Elongin-B is a small protein with a ubiquitin-like fold that partners Elongin-C in several ubiquitin ligase complexes. The site in question was an exposed strand edge, flanked by a helix and several loops.

Target sequence: MDVFLMIRRHKTTIFTDAKESSTVFELKRIVEGILKRPPDEQRLYKDDQLLDDGKTLGECGFTSQTARPQAPATVGLAFRAEDTFEALCIEPFSSPPELPDVMKPQDSGSSANEQAVQ

Starting binder, a nanobody numbered sequentially along its chain rather than by an antibody scheme: QVQLVESGGGSVQAGGSLRLSCAASGSFSSITALGWFRQAPGKEREGVAALWRPSGGAYYANSVKGRFTVSLDNAKNTVYLQMNSLKPEDTALYYCAASTYSFFVWGDENKMNYWGQGTQVTVSA

Predicted starting complex, target first:
Amino acid sequence: MDVFLMIRRHKTTIFTDAKESSTVFELKRIVEGILKRPPDEQRLYKDDQLLDDGKTLGECGFTSQTARPQAPATVGLAFRAEDTFEALCIEPFSSPPELPDVMKPQDSGSSANEQAVQ
Amino acid sequence: QVQLVESGGGSVQAGGSLRLSCAASGSFSSITALGWFRQAPGKEREGVAALWRPSGGAYYANSVKGRFTVSLDNAKNTVYLQMNSLKPEDTALYYCAASTYSFFVWGDENKMNYWGQGTQVTVSA
């Protein structure tokens, strides 16, 4: 079964698909081809959990039900810096979210709260 | 071998709409990602919108999300960018780009294999 992944580190996002039966190590080889860092300089994560090289993506919780085409699962990525690995850090794609203007208080319109006060 | 030809650029007032087209010829079946980049004068080229064909997913820069829509017509080998609610900051040279890799790196122009020549979009206040 195919799983759809976003491999993310800092501002980098890689979209790829893999087999649920593929190992974490095999995914590191894919990352190596793209980002030119060997597997022994990589750590892969599901949320905050470090993933073992020998486990399959399915054993790590990446399944065709949870890593879907329209909702790919995130694999965190950290690189080794000199003698130690950097902390996992994934920066957002986007600017901070904006609040809808239509729900502003009293100045631009009314809300249920304002009606109740009146 | 893939060739990309953009069309549909032009001038429009703020709040208006344009639809860009990118016709692909050659080995279209080998393309795994299709998308749009833009470059405003004096700025770096940035990713705007893209389709990752293996998943069918569409992805957008935050500055255009909700306003722009990328789509693909497989029968015509054409990717489109529908641009609504245009703003003066959308003024740029828009490029169609395609990748044949088994992966897609969002917004990374160095990971795109083929490029169109660009089509100008100008949005006046």

At the outset, the binder's CDR3 residues F104 and W106 made backbone hydrogen bonds with F15 and T13 of the target strand, while its F103 lay against the target's helical I34. From CDR2, W52 and Y59 touched the target's F15, and S55 touched its F4 and P69. Every structure and outcome here came from computation, with no binding assay behind it.

## Mutant 1: Y59->F, S102->N

Given Y59->F and S102->N, the model expected weaker binding. The binder's Y59 had rested on the target's F15, and its S102 had only grazed the target's T16 and D17. The mutant had no reliable pose, so neither the missing hydroxyl at 59 nor the larger amide at 102 could be singled out. The starting design was kept.

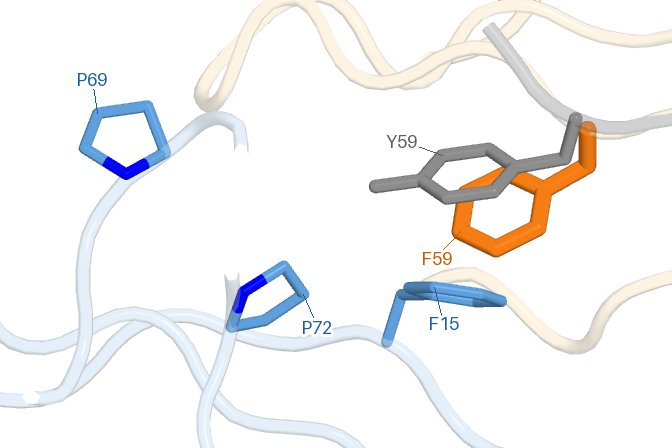
Y59->F overlaid on the earlier pose near target F15, P69 and P72, with the old side chain gray, the new one orange and target residues blue. Here and below, any dashes link polar atoms that lie close in one sampled model; the text follows the consensus of the predictions, so the two can differ.

## Mutant 2: S55->T, F103->W

In the presence of S55->T and F103->W, predicted binding appeared enhanced. The pose shifted, but the binder's T55 still met the target's F4 and P69, and its W103 still met the target's I34. An added methyl and a broader ring may have covered these nonpolar surfaces more fully, though their contributions were not separated. Both mutations were carried forward.

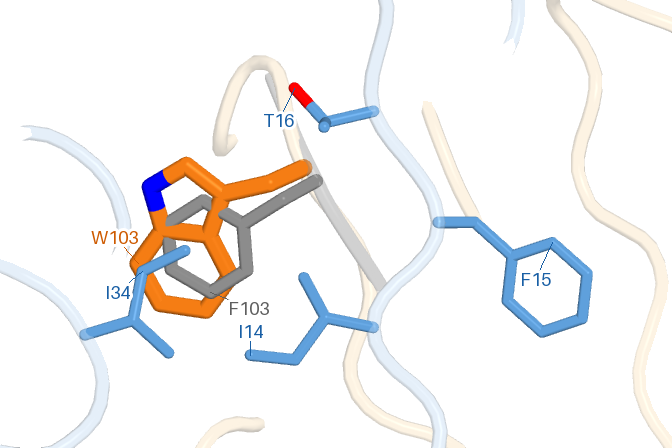
F103->W near target I14, F15, T16 and I34, with the old binder overlaid on the new pose.

## Mutant 3: F104->W, W106->V

F104->W with W106->V, compared with the best design so far, produced far looser predicted binding. These binder positions had hydrogen-bonded to the target strand while their rings lay against the target's F15 and F93, respectively. The model could no longer place the binder with confidence. Backbone bonds do not directly involve side chains, but enlarging one ring and removing the other may have disturbed the fit that supported them.

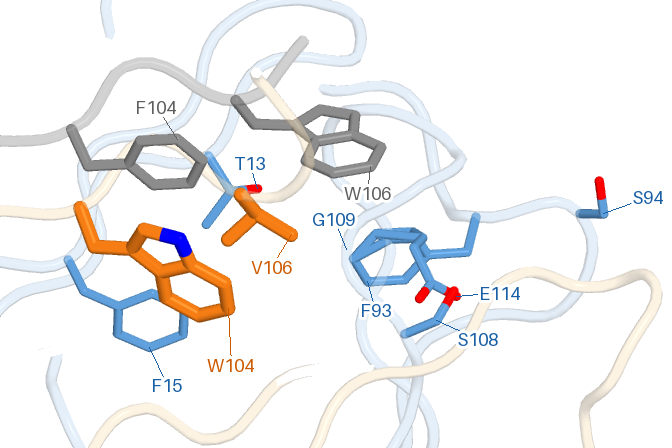
W106->V and F104->W near target T13, F15 and F93.

## Mutant 4: Y59->A

Modelled binding after Y59->A deteriorated sharply. In the best design so far, the binder's Y59 touched both F15 and F93 of the target; with alanine, no dependable pose emerged. As a lone mutation, it showed that this side chain mattered, probably because a methyl group was too small to cover that aromatic patch.

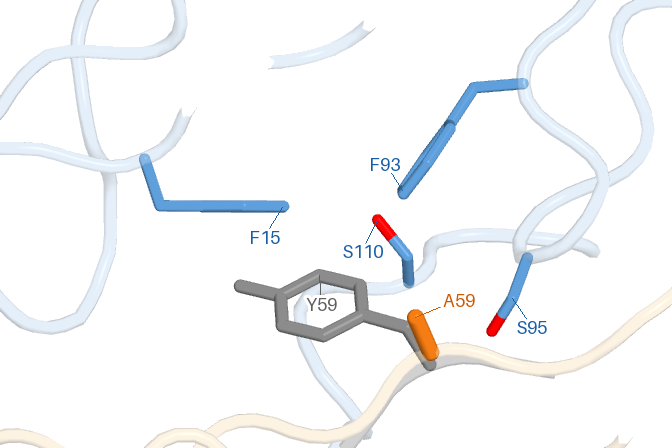
Y59->A overlaid on the earlier pose near target F15, F93 and S95.

## Mutant 5: A58->R, Y59->L, K111->S

A58->R, Y59->L and K111->S were evaluated together, and the prediction was strongly unfavorable. The binder's A58 had made no lasting contact, its Y59 had touched the target's F15 and F93, and its K111 had leaned on the target's I34. Serine lacks lysine's long nonpolar stem, and arginine added bulk and charge, but without a trustworthy pose the cause remained open.

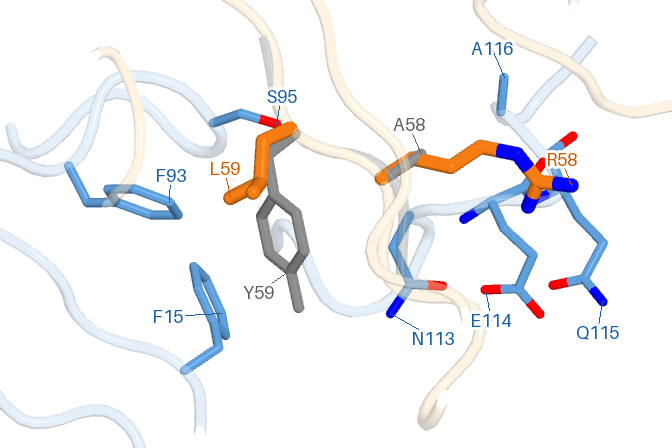
Y59->L and A58->R overlaid on the earlier pose near target F15, F93 and E114.

## Mutant 6: G57->D, A58->L, Y59->S

Given G57->D, A58->L and Y59->S, the model expected much weaker binding and settled on no clear pose. Of these binder positions, only 59 had steadily touched the target, at F15 and F93. Small, polar serine would cover those rings poorly, in keeping with the alanine result, although the other mutations may have contributed.

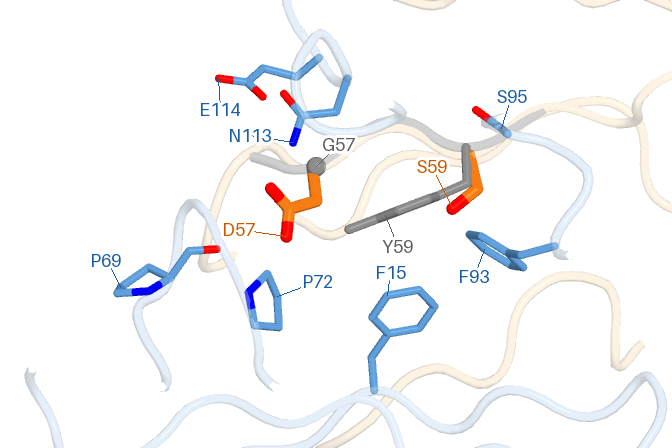
Y59->S and G57->D overlaid on the earlier pose near target F15, P69, P72 and F93.

## Mutant 7: W52->F, W106->F

With W52->F and W106->F present, predicted binding appeared greatly diminished. The binder adopted a different pose. Its residue 52 left the target's F15 and T16 for T13 and F93, while its residue 106 gave up the target's T13 and F93 to touch and hydrogen-bond with K11. Aromatic character alone was apparently insufficient: at least one tryptophan seemed to help hold the binder in register along the strand.

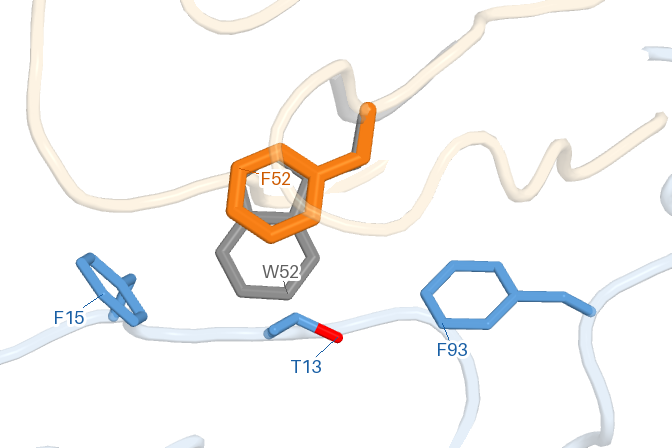
W52->F near target T13, F15 and F93, with the old binder overlaid on the new pose.

## Mutant 8: F104->M

F104->M, compared with the best design so far, produced tighter predicted binding. The binder's M104 kept both the backbone hydrogen bond and the packing with the target's F15. The pose shifted, and the binder's Y59 lost touch with the target's F93, so the contacts did not explain the gain. Flexible methionine may simply have settled against F15 more easily than a rigid ring. M104 was carried forward.

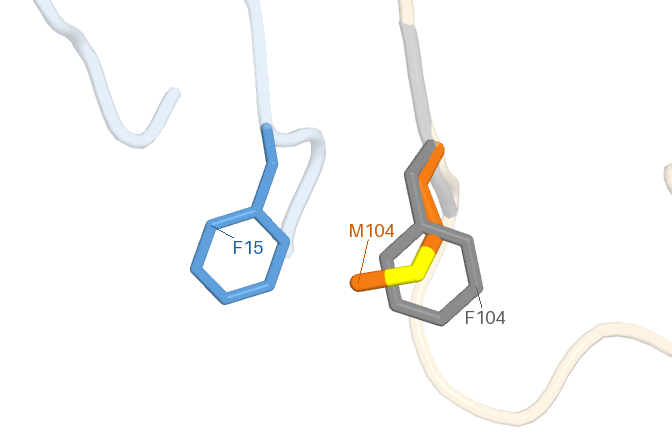
F104->M beside target F15.

## Mutant 9: Y59->F, S102->K, M104->V

Modelled binding after Y59->F, S102->K and M104->V deteriorated severely, leaving no credible pose. The binder's Y59 and M104 had both pressed against the target's F15, while its S102 had brushed F15, T16 and D17. Short, branched valine might have fitted F15 poorly, or lysine might have crowded the strand. Y59->F had now appeared in two weaker mutants, though never alone.

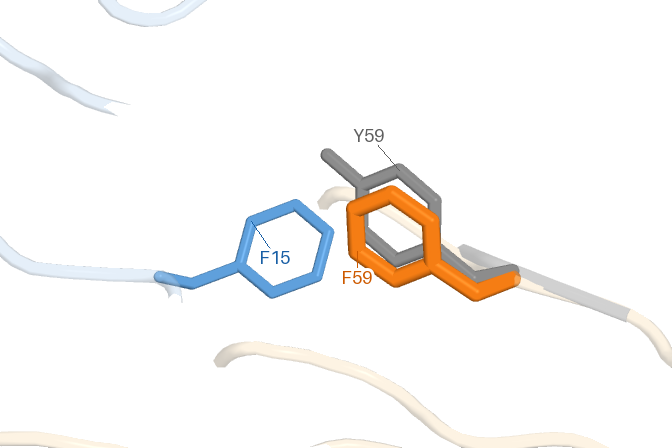
Y59->F overlaid on the earlier pose beside target F15.

## Mutant 10: Y59->V, Y101->H

Y59->V and Y101->H were assessed together, and the prediction was unfavorable. In a shifted pose, the binder's V59 still touched the target's F15, while its position 101 made no steady contact before or after. Valine may have covered less of F15 in this setting, or histidine may have altered CDR3 indirectly. Neither was kept.

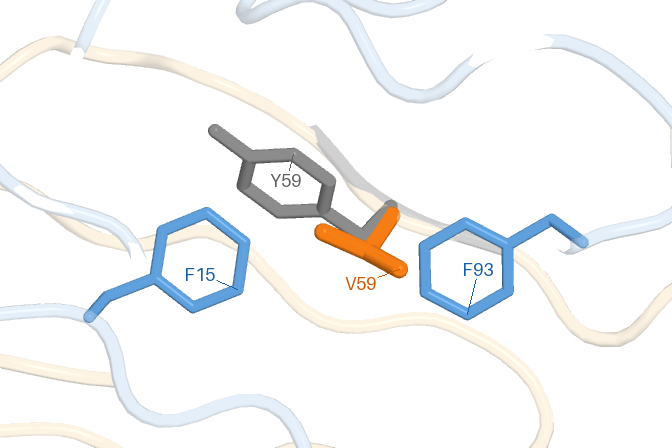
Y59->V near target F15 and F93, with the old binder overlaid on the new pose.

## Mutant 11: G57->L, K111->Y

Given G57->L and K111->Y, the model expected weaker binding. The pose shifted, and the binder's L57 reached the target's Q70 and P72, where glycine had made no regular contact. Its Y111 lay against the target's I34, as lysine had. The contacts did not account for the loss, a reminder that touching more of the target need not mean fitting it better.

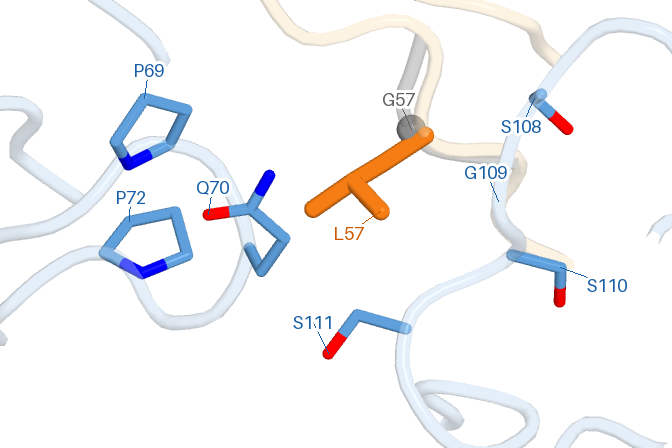
G57->L near target P69, Q70 and P72, with the old binder overlaid on the new pose.

## Mutant 12: W52->Y, Y59->M, M104->I

In the presence of W52->Y, Y59->M and M104->I, predicted binding appeared much diminished, and the pose became uncertain. All three binder positions had touched the target's F15. The replacements were reasonably hydrophobic, which suggested that shape mattered around this ring too, but no single mutation could be blamed.

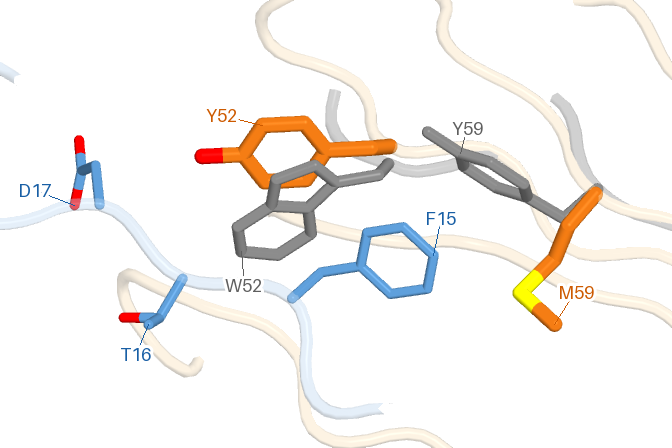
Y59->M and W52->Y overlaid on the earlier pose near target F15, T16 and D17.

## Mutant 13: G57->L, Y59->V, K111->Y

G57->L, Y59->V and K111->Y, compared with the best design so far, produced tighter predicted binding. In the shifted pose, the binder's L57 reached the target's F15 as well as Q70 and P72, and its V59 touched both F15 and F93. The binder's Y111 rested on the target's I34 and hydrogen-bonded to its backbone. Elsewhere, the binder's W52 gained the target's F4 and T16, and its T55 gained a backbone hydrogen bond to Q70.

Only Y59->V separated this mutant from mutant 11, so valine helped in this background, despite the result of mutant 10. Plausibly, the smaller side chain let CDR2 settle closer while L57 took over some of the coverage of F15. All three mutations were carried forward.

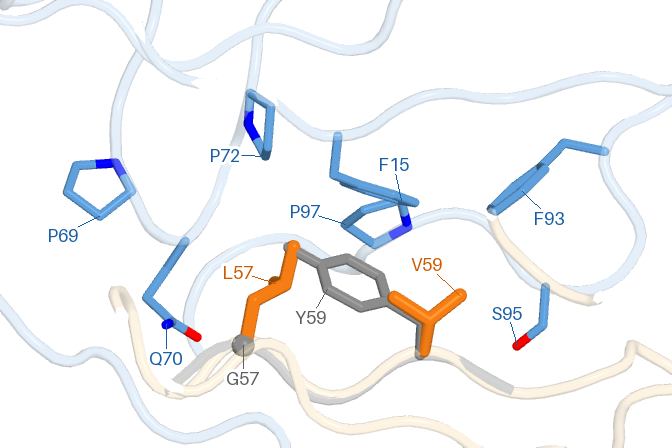
Y59->V and G57->L near target F15, Q70, P72 and F93, with the old binder overlaid on the new pose.

## Mutant 14: L51->I

Modelled binding after L51->I remained comparable. The pose shifted, but neither side chain at binder position 51 made steady contact with the target, which probably explained why the swap mattered little. L51 was retained.

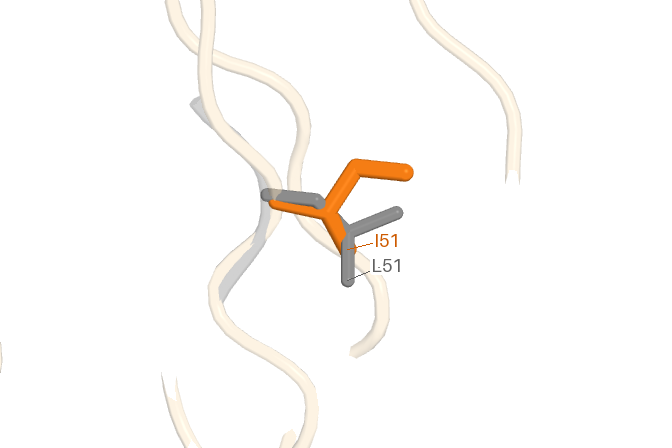
L51->I with the old binder overlaid on the new pose and no target residue near enough to draw.

## Mutant 15: L51->I, Y111->F

L51->I and Y111->F were evaluated together, and the prediction was neutral. Binder position 51 again made no lasting contact. In a shifted pose, the binder's F111 still lay against the target's I34 but, lacking a hydroxyl, lost the hydrogen bond. Since L51->I alone had been neutral, that bond appeared dispensable. The best design so far stayed unchanged.

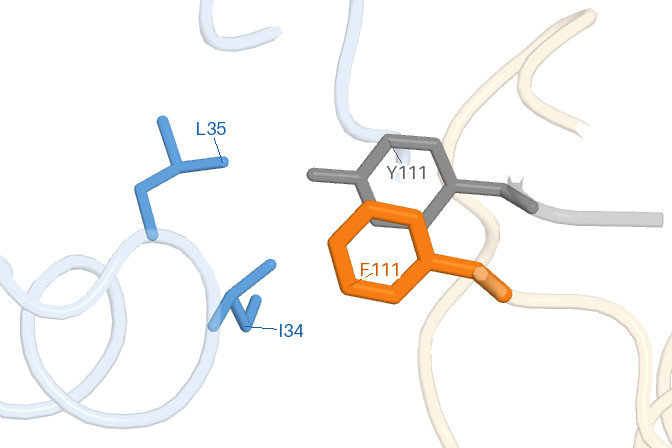
Y111->F near target I34 and L35.

## Mutant 16: L57->G, M104->F

Given L57->G and M104->F, both returns to starting residues, the model expected far weaker binding. The binder's F104 kept the backbone bond and packing with the target's F15, but its G57 lost F15, Q70 and P72. As the pose shifted, the binder's W106 also lost F15. This fitted the idea that V59 needed L57 beside it, although undoing the favorable methionine mutation probably contributed.

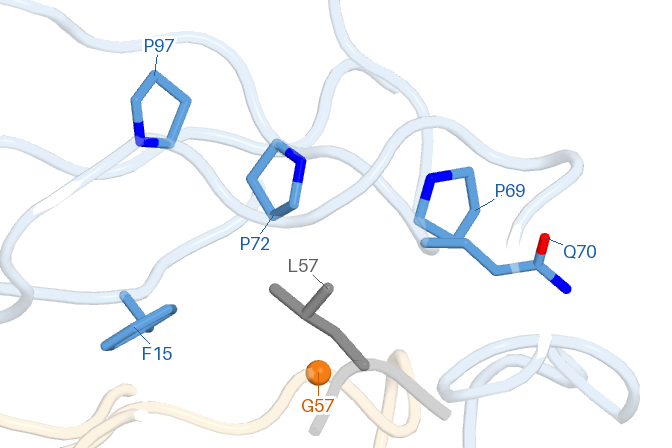
L57->G near target F15, Q70 and P72.

## Mutant 17: W103->L, M104->W

With W103->L and M104->W present, predicted binding appeared greatly diminished. In a shifted pose, the binder's L103 kept the target's T16 and I34 and added I14 and I30, while its W104 preserved the backbone bond and packing with F15. The contacts offered no clear explanation. Tryptophan at 104 had also featured in mutant 3 and may have been too bulky, but it was never tried alone.

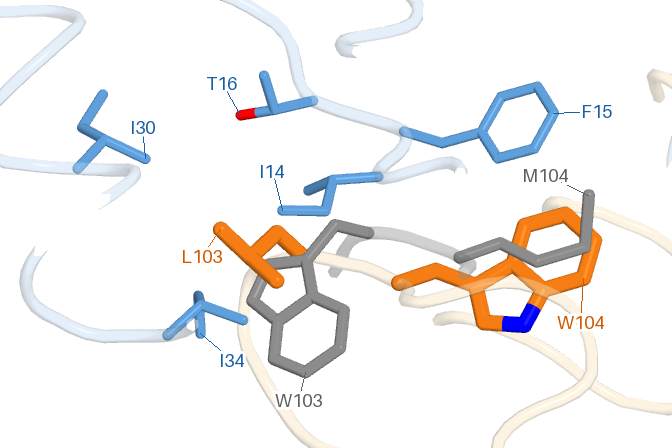
W103->L and M104->W near target I14, F15, T16, I30 and I34.

## What the target wants from a binder

Mutant 13 was the best design overall, carrying S55->T, G57->L, Y59->V, F103->W, F104->M and K111->Y. Its interface was modelled with confidence, and its predicted binding was far better than the starting design's.

Final sequence: QVQLVESGGGSVQAGGSLRLSCAASGSFSSITALGWFRQAPGKEREGVAALWRPTGLAVYANSVKGRFTVSLDNAKNTVYLQMNSLKPEDTALYYCAASTYSWMVWGDENYMNYWGQGTQVTVSA

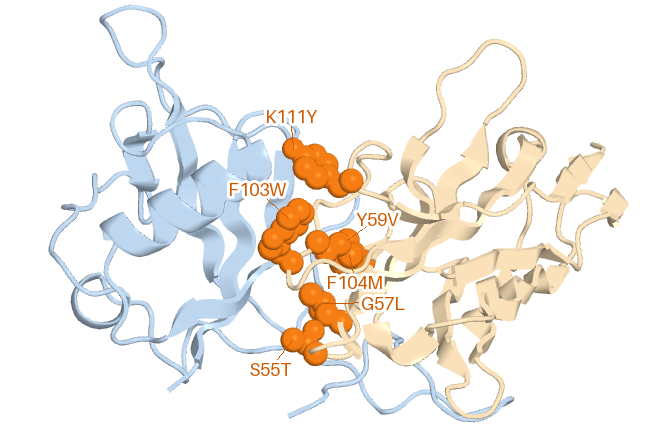
The whole final complex, with the target pale blue, the binder pale orange and side chains that differ from the start as orange spheres.

The predictions favored a binder that paired its CDR3 backbone with the target's T13 and F15 and surrounded the F15 ring with hydrophobic side chains. Binder positions 52, 57, 59, 104 and 106 formed that cluster, with tryptophans at 52 and 106 and methionine preferred over phenylalanine at 104. Tyrosine served at 59 beside G57, whereas compact valine did better once L57 and Y111 were present.

Around this core, the favored design set W103 and an aromatic ring at 111, with or without a hydroxyl, against the target's I34. Its T55 met the target's F4, P69 and Q70, and its framework N62 hydrogen-bonded to the target backbone from F93 to S95.

The predictions argued against alanine at binder position 59 and against replacing both core tryptophans with phenylalanine. Less directly, since they came with other mutations, serine at 59 and tryptophan, valine or isoleucine at 104 were also disfavored. Above all, the model favored side chains that fitted together around the target's F15, so neighboring binder positions were best judged in combination.